# Design review: a minibinder against a Burkholderiales anti-sigma factor

The target was a transmembrane transcriptional regulator (anti-sigma factor) from Burkholderiales: MSLARSAAIAHAVYTPEVRHPVEVGAEQETHLVQWLSKRLGTALQPPALSPLGFQLIGGRLLPGDGDGPVAQFMYEDGKGQRLTLYVAKERAGKQETAFRYTQEKDLGDLGVFYWIDGQLGYALSANLPRQELGKIAKAVYAQLDQPR

The starting design was a 94-residue helical minibinder: DRERDRRIERALRRRADLIRRLRRRGELSLSGIADFALNVFVAEGVVDLGVALRHMRRLARLLGLEDPATAARFQAEFTRHFERISAEREAAAQ

Modelled complex:
């Protein structure tokens, strides 16, 4: 199953839960970041998306689709719109890609921007217009660019 | 307890149709359903495996997973995820 499809399914399954949408809340961000970084075996930082109207509300660990653990960071805007960043390990030898976009129509027309950068695949999912989601994807990419 | 059970049931019912569709398409495995369910139960404060299994069996009825072979596989996946998440939450608390 593709990176984008896996991310979209995780978004659809977990974002409607309003009481406890995340496993570790943003009030414990240092703990969340350390935990997820350890489980993925690389340093992760949830992007700061406040200038774009989205605040981190927390994250969770997902088992992945047999390719190892996956991190999901969840954000929310002032209207309760949720946005997720799905971070998965890619198989060795995968090449970096430009941003790609798909819309998952059977999941409520969910928009997904996704790309591969080094050993990690990223997918940003939300019910937002393509151009707005693309601006957020560029901001995410700029903050997650980790030289090494 | 009873109010917690009602909250758990509502959360699961809100996603039941989606979960059934994804399972039919082969896009959500019994393992994935178990992981989702466990996250709901833990979020509502279920920490005991016996209590979690009771809710898991109610979910199996809701999703039509009551065939004995399927139910056994679902329970096995659920128990495995329960043990994993319990260990990870304990480690993360350190």
């Amino acid at each position: 199953m593709s990176l984008a499809r896996s991310a979209a399914i995780a978004h659809a399954v977990y974002t409607p839960e309003v009481r406890h949408p995340v496993e570790v809340g943003a009030e414990q961000e240092t703990h969340l970041v350390q935990w997820l970084s350890k489980r993925l075996g690389t340093a992760l930082q949830p992007p700061a998306l406040s200038p774009l109207g989205f605040q981190l509300i927390g994250g969770r660990l997902l088992p992945g689709d047999g390719d190892g653990p996956v991190a999901q960071f969840m954000y929310e805007d002032g209207k309760g719109q949720r946005l997720t960043l799905y971070v998965a390990k890619e198989r060795a030898g995968k090449q970096e890609t430009a941003f790609r976009y798909t819309q998952e129509k059977d999941l409520g027309d969910l928009g997904v921007f996704y790309w591969i950068d080094g050993q990690l695949g990223y997918a940003l999912s939300a019910n937002l217009p393509r151009q707005e989601l693309g601006k957020i994807a560029k901001a995410v990419y700029a903050q997650l660019d980790q030289p090494r | 307890d009873r109010e917690r059970d009602r909250r758990i049931e509502r959360a699961l019912r809100r996603r039941a149709d989606l979960i059934r569709r994804l399972r039919r398409r082969g896009e959500l495995s019994l393992s994935g359903i178990a992981d989702f369910a466990l996250n709901v139960f833990v979020a509502e404060g279920v920490v005991d495996l016996g209590v979690a299994l009771r809710h898991m069996r109610r979910l199996a009825r809701l999703l039509g997973l009551e065939d004995p072979a399927t139910a056994a596989r679902f329970q096995a996946e659920f128990t495995r995820h329960f043990e994993r998440i319990s260990a990870e939450r304990e480690a993360a608390a350190q």

The site combined a target helix carrying Arg5 and the largely nonpolar Ile9, Ala12, Val13 and Tyr14 with a following loop containing Pro16, Glu17 and Arg19. Target strands supplied Glu23 and Arg60, and another helix supplied Arg39. The binder's first helix lay along the nonpolar stretch and the loop, its second met the target's Tyr14 and Arg60, and its fourth reached the target's Arg39.

All structures and binding outcomes described here were computational estimates, and none was measured.

## The target helix from Arg5 to Tyr14

Round 1 introduced Arg25Trp into the starting design and produced a large predicted loss in binding. Arg25, in the binder's first helix, had been close to the target's Arg5, so the mutation removed a possible repulsion. However, the variant could not be placed on the target with confidence. A bulky indole may have suited this charged edge less well than a flexible arginine.

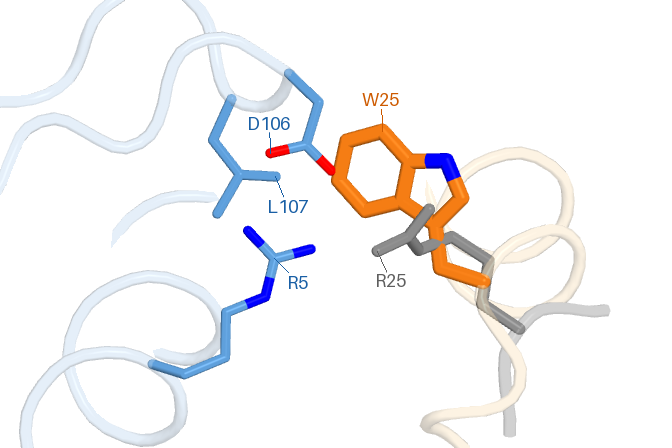
Arg25Trp, laid onto the earlier design's pose, with the old side chain in gray, the new one in orange and the target's Arg5, Asp106 and Leu107 in blue. In every panel, a dashed line is a polar contact in that particular model; some don't hold up in repeat predictions, and the text doesn't count them.

In round 2, the Arg14Lys+Phe36Met variant was expected to bind about as well as the starting design. In the first helix, Arg14 had formed a salt bridge with the target's Glu17, whereas lysine found no lasting partner. In the second, Phe36 had rested against the target's Val13 and Tyr14, and methionine kept only the Val13 contact. The lost interactions appeared dispensable in this setting, but the pair was not adopted.

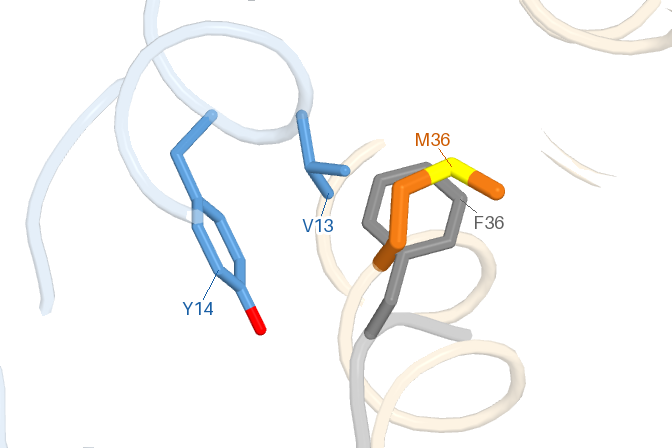
Phe36Met beside the target's Val13 and Tyr14.

As a variant of the starting design, Leu22Met in round 3 was predicted to be a far weaker binder. Leu22, in the first helix, had made a hydrophobic contact with the target's Ile9, and with methionine no reliable bound arrangement emerged. Both side chains are nonpolar, so the branched shape of leucine may have been what mattered. The starting design remained the best so far.

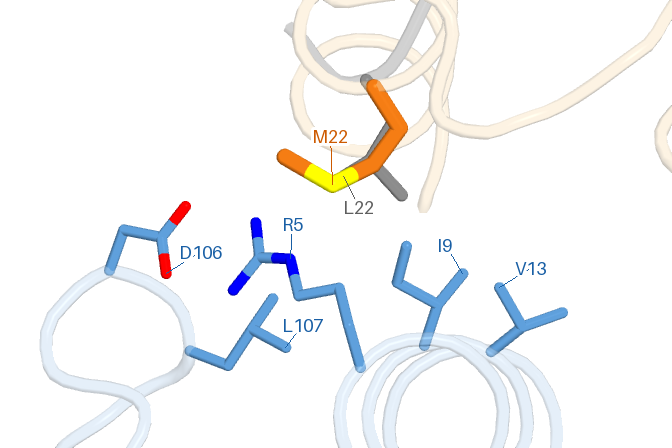
Leu22Met with the target's Arg5, Ile9, Val13, Asp106 and Leu107.

## The target strands and nearby charges

Round 4 placed Asp35His in the starting design and produced a large computed gain in binding. Aspartate at this second-helix position had hydrogen-bonded to the target's Tyr14. Histidine kept that bond, added one to the backbone of the target's Leu61, and lay against its Leu62 and Pro63. A ring offering both polar atoms and a flat face probably suited this partly nonpolar surface better than a carboxylate. The mutation was carried forward, although the binder's Arg14 lost its salt bridge to the target's Glu17.

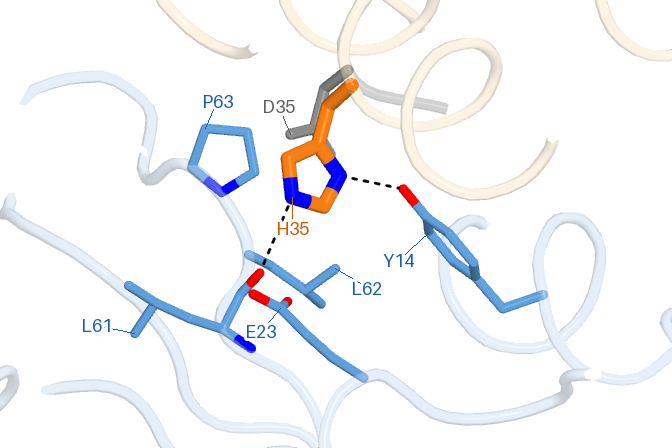
Asp35His among the target's Tyr14, Glu23, Leu61, Leu62 and Pro63.

The Arg15Ile+Glu88Ile variant of round 5 was expected to bind far less tightly than the best design so far. Arg15, in the first helix, had hydrogen-bonded to the backbone of the target's Val13, lain along Pro16 and Glu17, and paired with the charge of Glu17. Glu88, in the fourth, had touched the target's Trp35 and formed a salt bridge with its Arg39. Isoleucine could supply none of the polar interactions, and the variant's placement was uncertain. The pair was dropped, with each mutation's share of the loss unresolved.

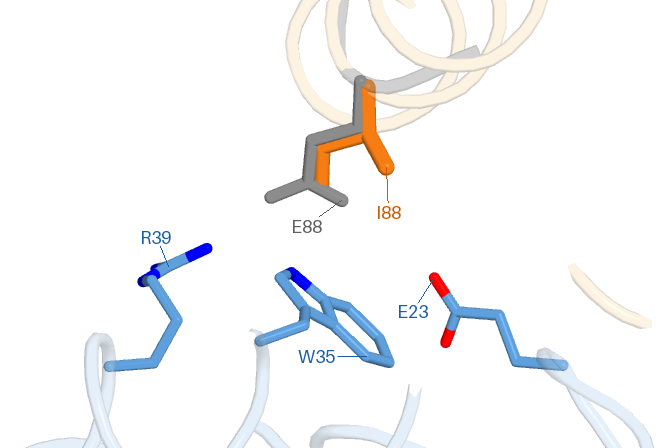
Glu88Ile, laid onto the earlier design's pose, with the target's Glu23, Trp35 and Arg39.

In round 6, Asn39Gln+Ile85Lys was modelled as a stronger binder than the best design so far. Asn39, in the second helix, had contacted the target's Tyr14 and hydrogen-bonded to its Arg60. Glutamine, one methylene longer, retained both interactions and also reached the target's Glu23 with a hydrogen bond. In the fourth helix, Ile85 had only grazed that glutamate, whereas lysine formed a salt bridge with it. Engaging Glu23 probably explained the gain, though neither mutation could be credited alone. Both were kept alongside His35.

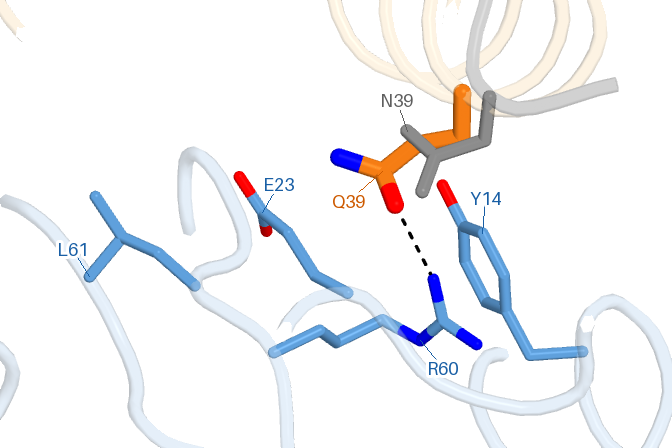
Asn39Gln with the target's Tyr14, Glu23, Arg60 and Leu61.

Introduced into this updated design in round 7, His35Ser+Phe36Met produced a predicted loss in binding. Serine still touched the target's Pro63 but gave up the Leu61 backbone bond and the Leu62 contact. Methionine preserved the phenylalanine's contacts with the target's Val13 and Tyr14, while the binder's Gln39 lost its hydrogen bond to the target's Glu23. The shorter side chain at position 35 was the likelier cause, although it was not tested separately. Neither mutation was retained.

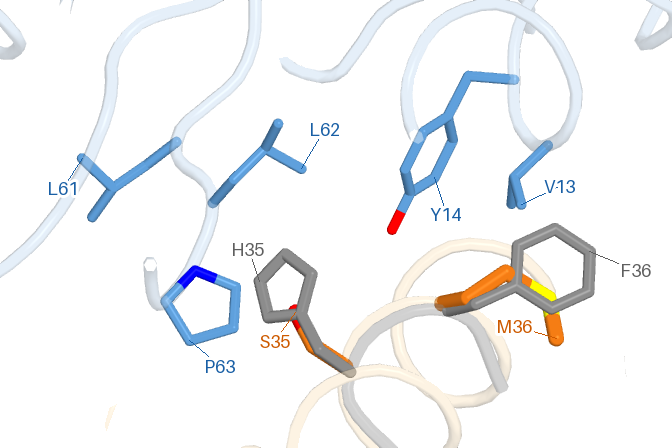
His35Ser+Phe36Met with the target's Val13, Tyr14, Leu61, Leu62 and Pro63.

## The binder's first helix and positions outside the interface

Round 8 tested the Ala11Arg+Phe74Leu variant, which was expected to bind about as well as the best design so far. Ala11, in the first helix, had scarcely reached the target's Glu17. Arginine formed a salt bridge there but also approached the target's positively charged Arg19, which lost its contact with the binder's Arg7. These effects may have offset each other. Position 74, in the fourth helix, had no consistent target contact with either side chain, and the pair was set aside.

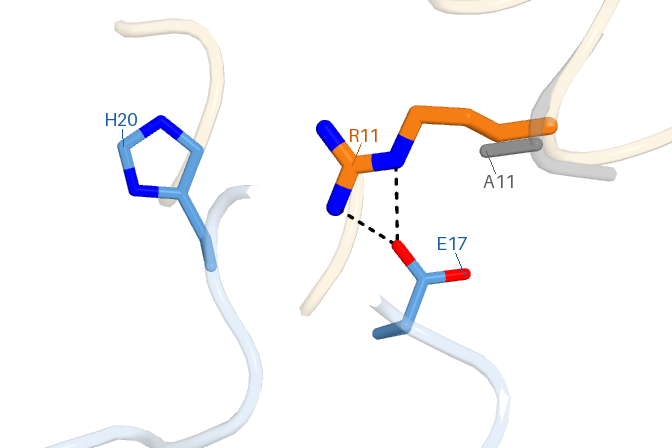
Ala11Arg near the target's Glu17 and His20.

As a variant of the best design so far, Leu22Tyr+Ser31Phe in round 9 was a much weaker predicted binder. Leu22 had sat against the target's Ile9, and Ser31, in the second helix, had just brushed its Pro63. With aromatic rings at both positions, the model of the complex was unreliable. Crowding was plausible, and a need for leucine's shape would also fit round 3, but either mutation could have been responsible. Both were discarded.

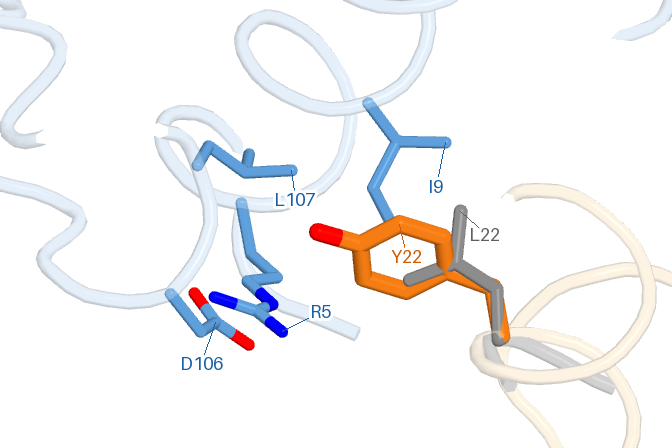
Leu22Tyr with the target's Arg5, Ile9, Asp106 and Leu107.

Round 10 introduced Val51Thr into the best design so far and produced essentially no net change in computed binding. Neither valine nor the similarly shaped threonine made a persistent target contact from this third-helix position. The added hydroxyl apparently mattered little to the interface, and valine stayed.

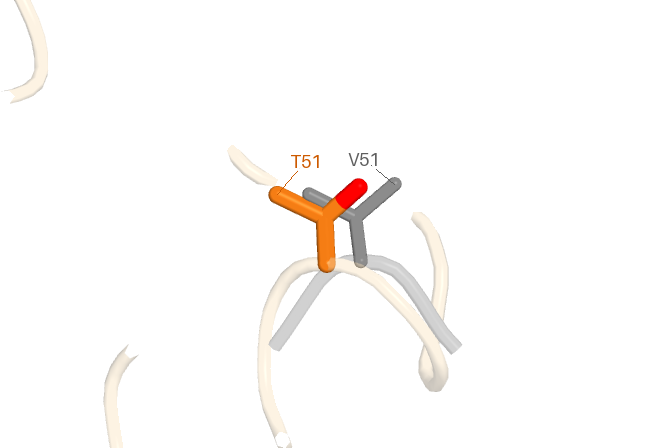
Val51Thr, with no target residue close enough to be drawn.

In round 11, the variant carrying Ala11Arg alone was expected to bind about as tightly as the best design so far. Arginine again turned a marginal contact with the target's Glu17 into a salt bridge. Meanwhile, the target's Arg19 lost both its contact with the binder's Arg7 and its salt bridge with the binder's Glu44. The mutation seemed to trade one loop interaction for others and was not kept.

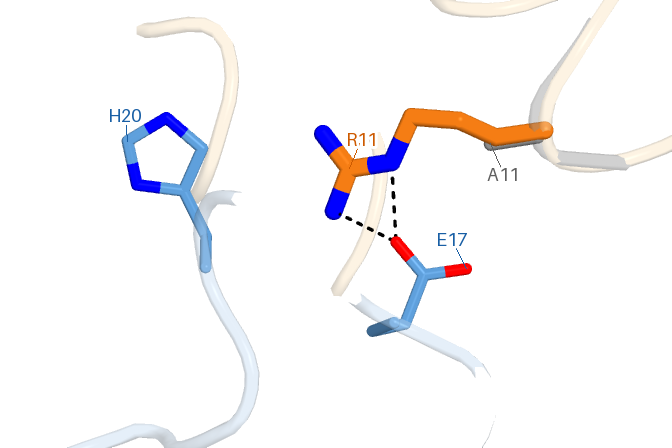
Ala11Arg beside the target's Glu17 and His20.

## The charged edges and their surroundings

Glu88Leu, in round 12, was modelled as a weaker binder than the best design so far. Glu88 had paired with the target's Arg39 while lying near the like charge of its Glu23, and leucine held no stable contact with the target. The salt bridge apparently outweighed any repulsion, a reading consistent with round 5. Glutamate was retained.

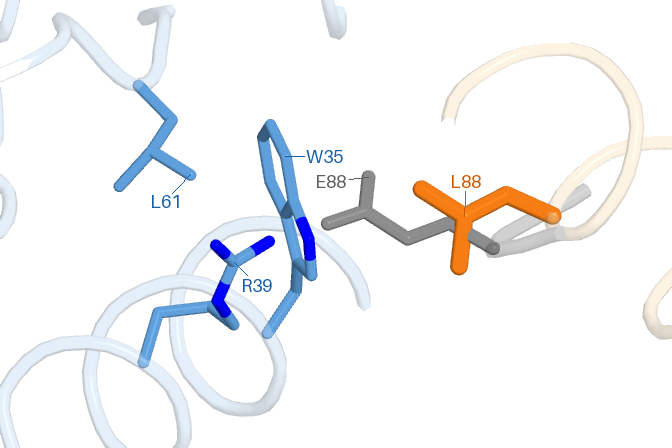
Glu88Leu with the target's Trp35, Arg39 and Leu61.

Introduced into the best design so far in round 13, Glu27Met produced a large loss in predicted binding. Glu27, in the loop after the first helix, had touched the target's Met1 and Ile9 and formed a salt bridge with its Arg5, despite the nearby Asp106. Methionine lay against Arg5 and Ile9 but offered no opposing charge. The binder's Leu22 also lost its contact with the target's Ile9, and its Arg25 no longer sat near the target's Arg5. This suggested that the salt bridge held this end of the binder in place, and the mutation was rejected.

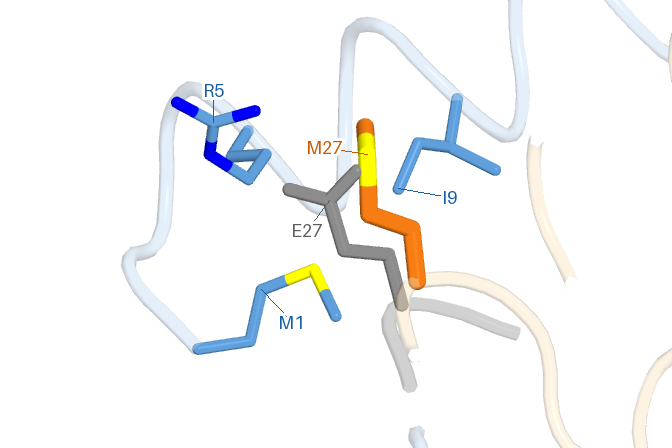
Glu27Met with the target's Met1, Arg5 and Ile9.

The Phe74Leu variant of round 14 was expected to bind roughly as well as the best design so far. As in round 8, neither side chain engaged the target steadily, so the aromatic ring appeared unimportant to the interface. The design was left unchanged.

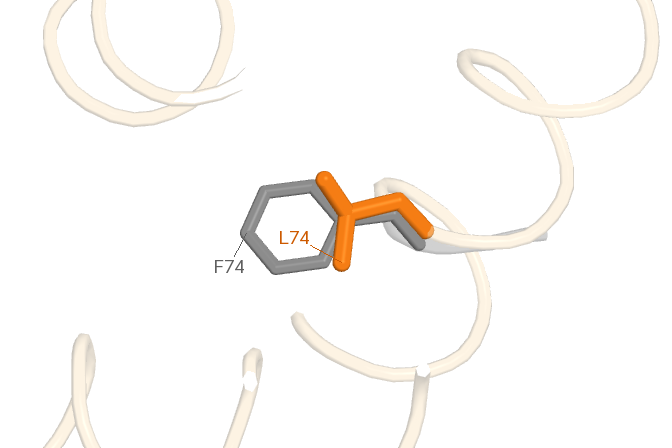
Phe74Leu, with no target residue near enough to be shown.

As a variant of the best design so far, Ala11Asn in round 15 was predicted to be about equally effective. Asparagine replaced alanine's glancing contact with a hydrogen bond to the target's Glu17. As with arginine, the added polar interaction brought no clear benefit, perhaps because water competed well for this loop glutamate. Alanine remained.

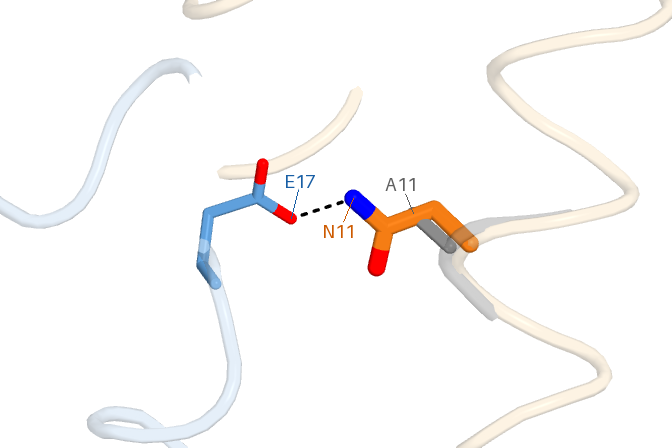
Ala11Asn next to the target's Glu17.

## The whole interface

The best design overall carried Asp35His+Asn39Gln+Ile85Lys. Its interface was modelled with confidence, and it was predicted to bind far better than the starting design.

Its sequence was: DRERDRRIERALRRRADLIRRLRRRGELSLSGIAHFALQVFVAEGVVDLGVALRHMRRLARLLGLEDPATAARFQAEFTRHFERKSAEREAAAQ

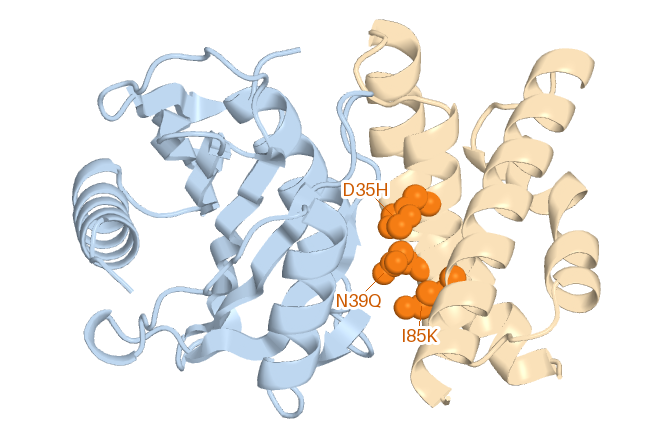
The final complex, with the target in pale blue, the binder in pale orange and the side chains changed by Asp35His+Asn39Gln+Ile85Lys as orange spheres.

The predictions favored a binder that covered the target's Ile9, Ala12, Val13 and Tyr14 with nonpolar side chains, here Leu18, Leu22 and Phe36. At binder position 35 they favored histidine, which could hydrogen-bond to the target's Leu61 backbone while resting on Leu62 and Pro63. They also favored a long amide at position 39 together with a positive charge at 85, both directed at the target's Glu23, and glutamates at 27 and 88 opposite the target's Arg5 and Arg39, respectively.

The predictions disfavored nonpolar replacements for those glutamates, methionine at binder position 22 and tryptophan at 25, where arginine paired with the target's Asp106 in the final design. Arg15Ile, Leu22Tyr, Ser31Phe and His35Ser also merited caution, although each was tested only in a pair. Extra bonds from binder position 11 to the target's Glu17, and conservative changes at binder positions 51 and 74, offered no clear predicted advantage.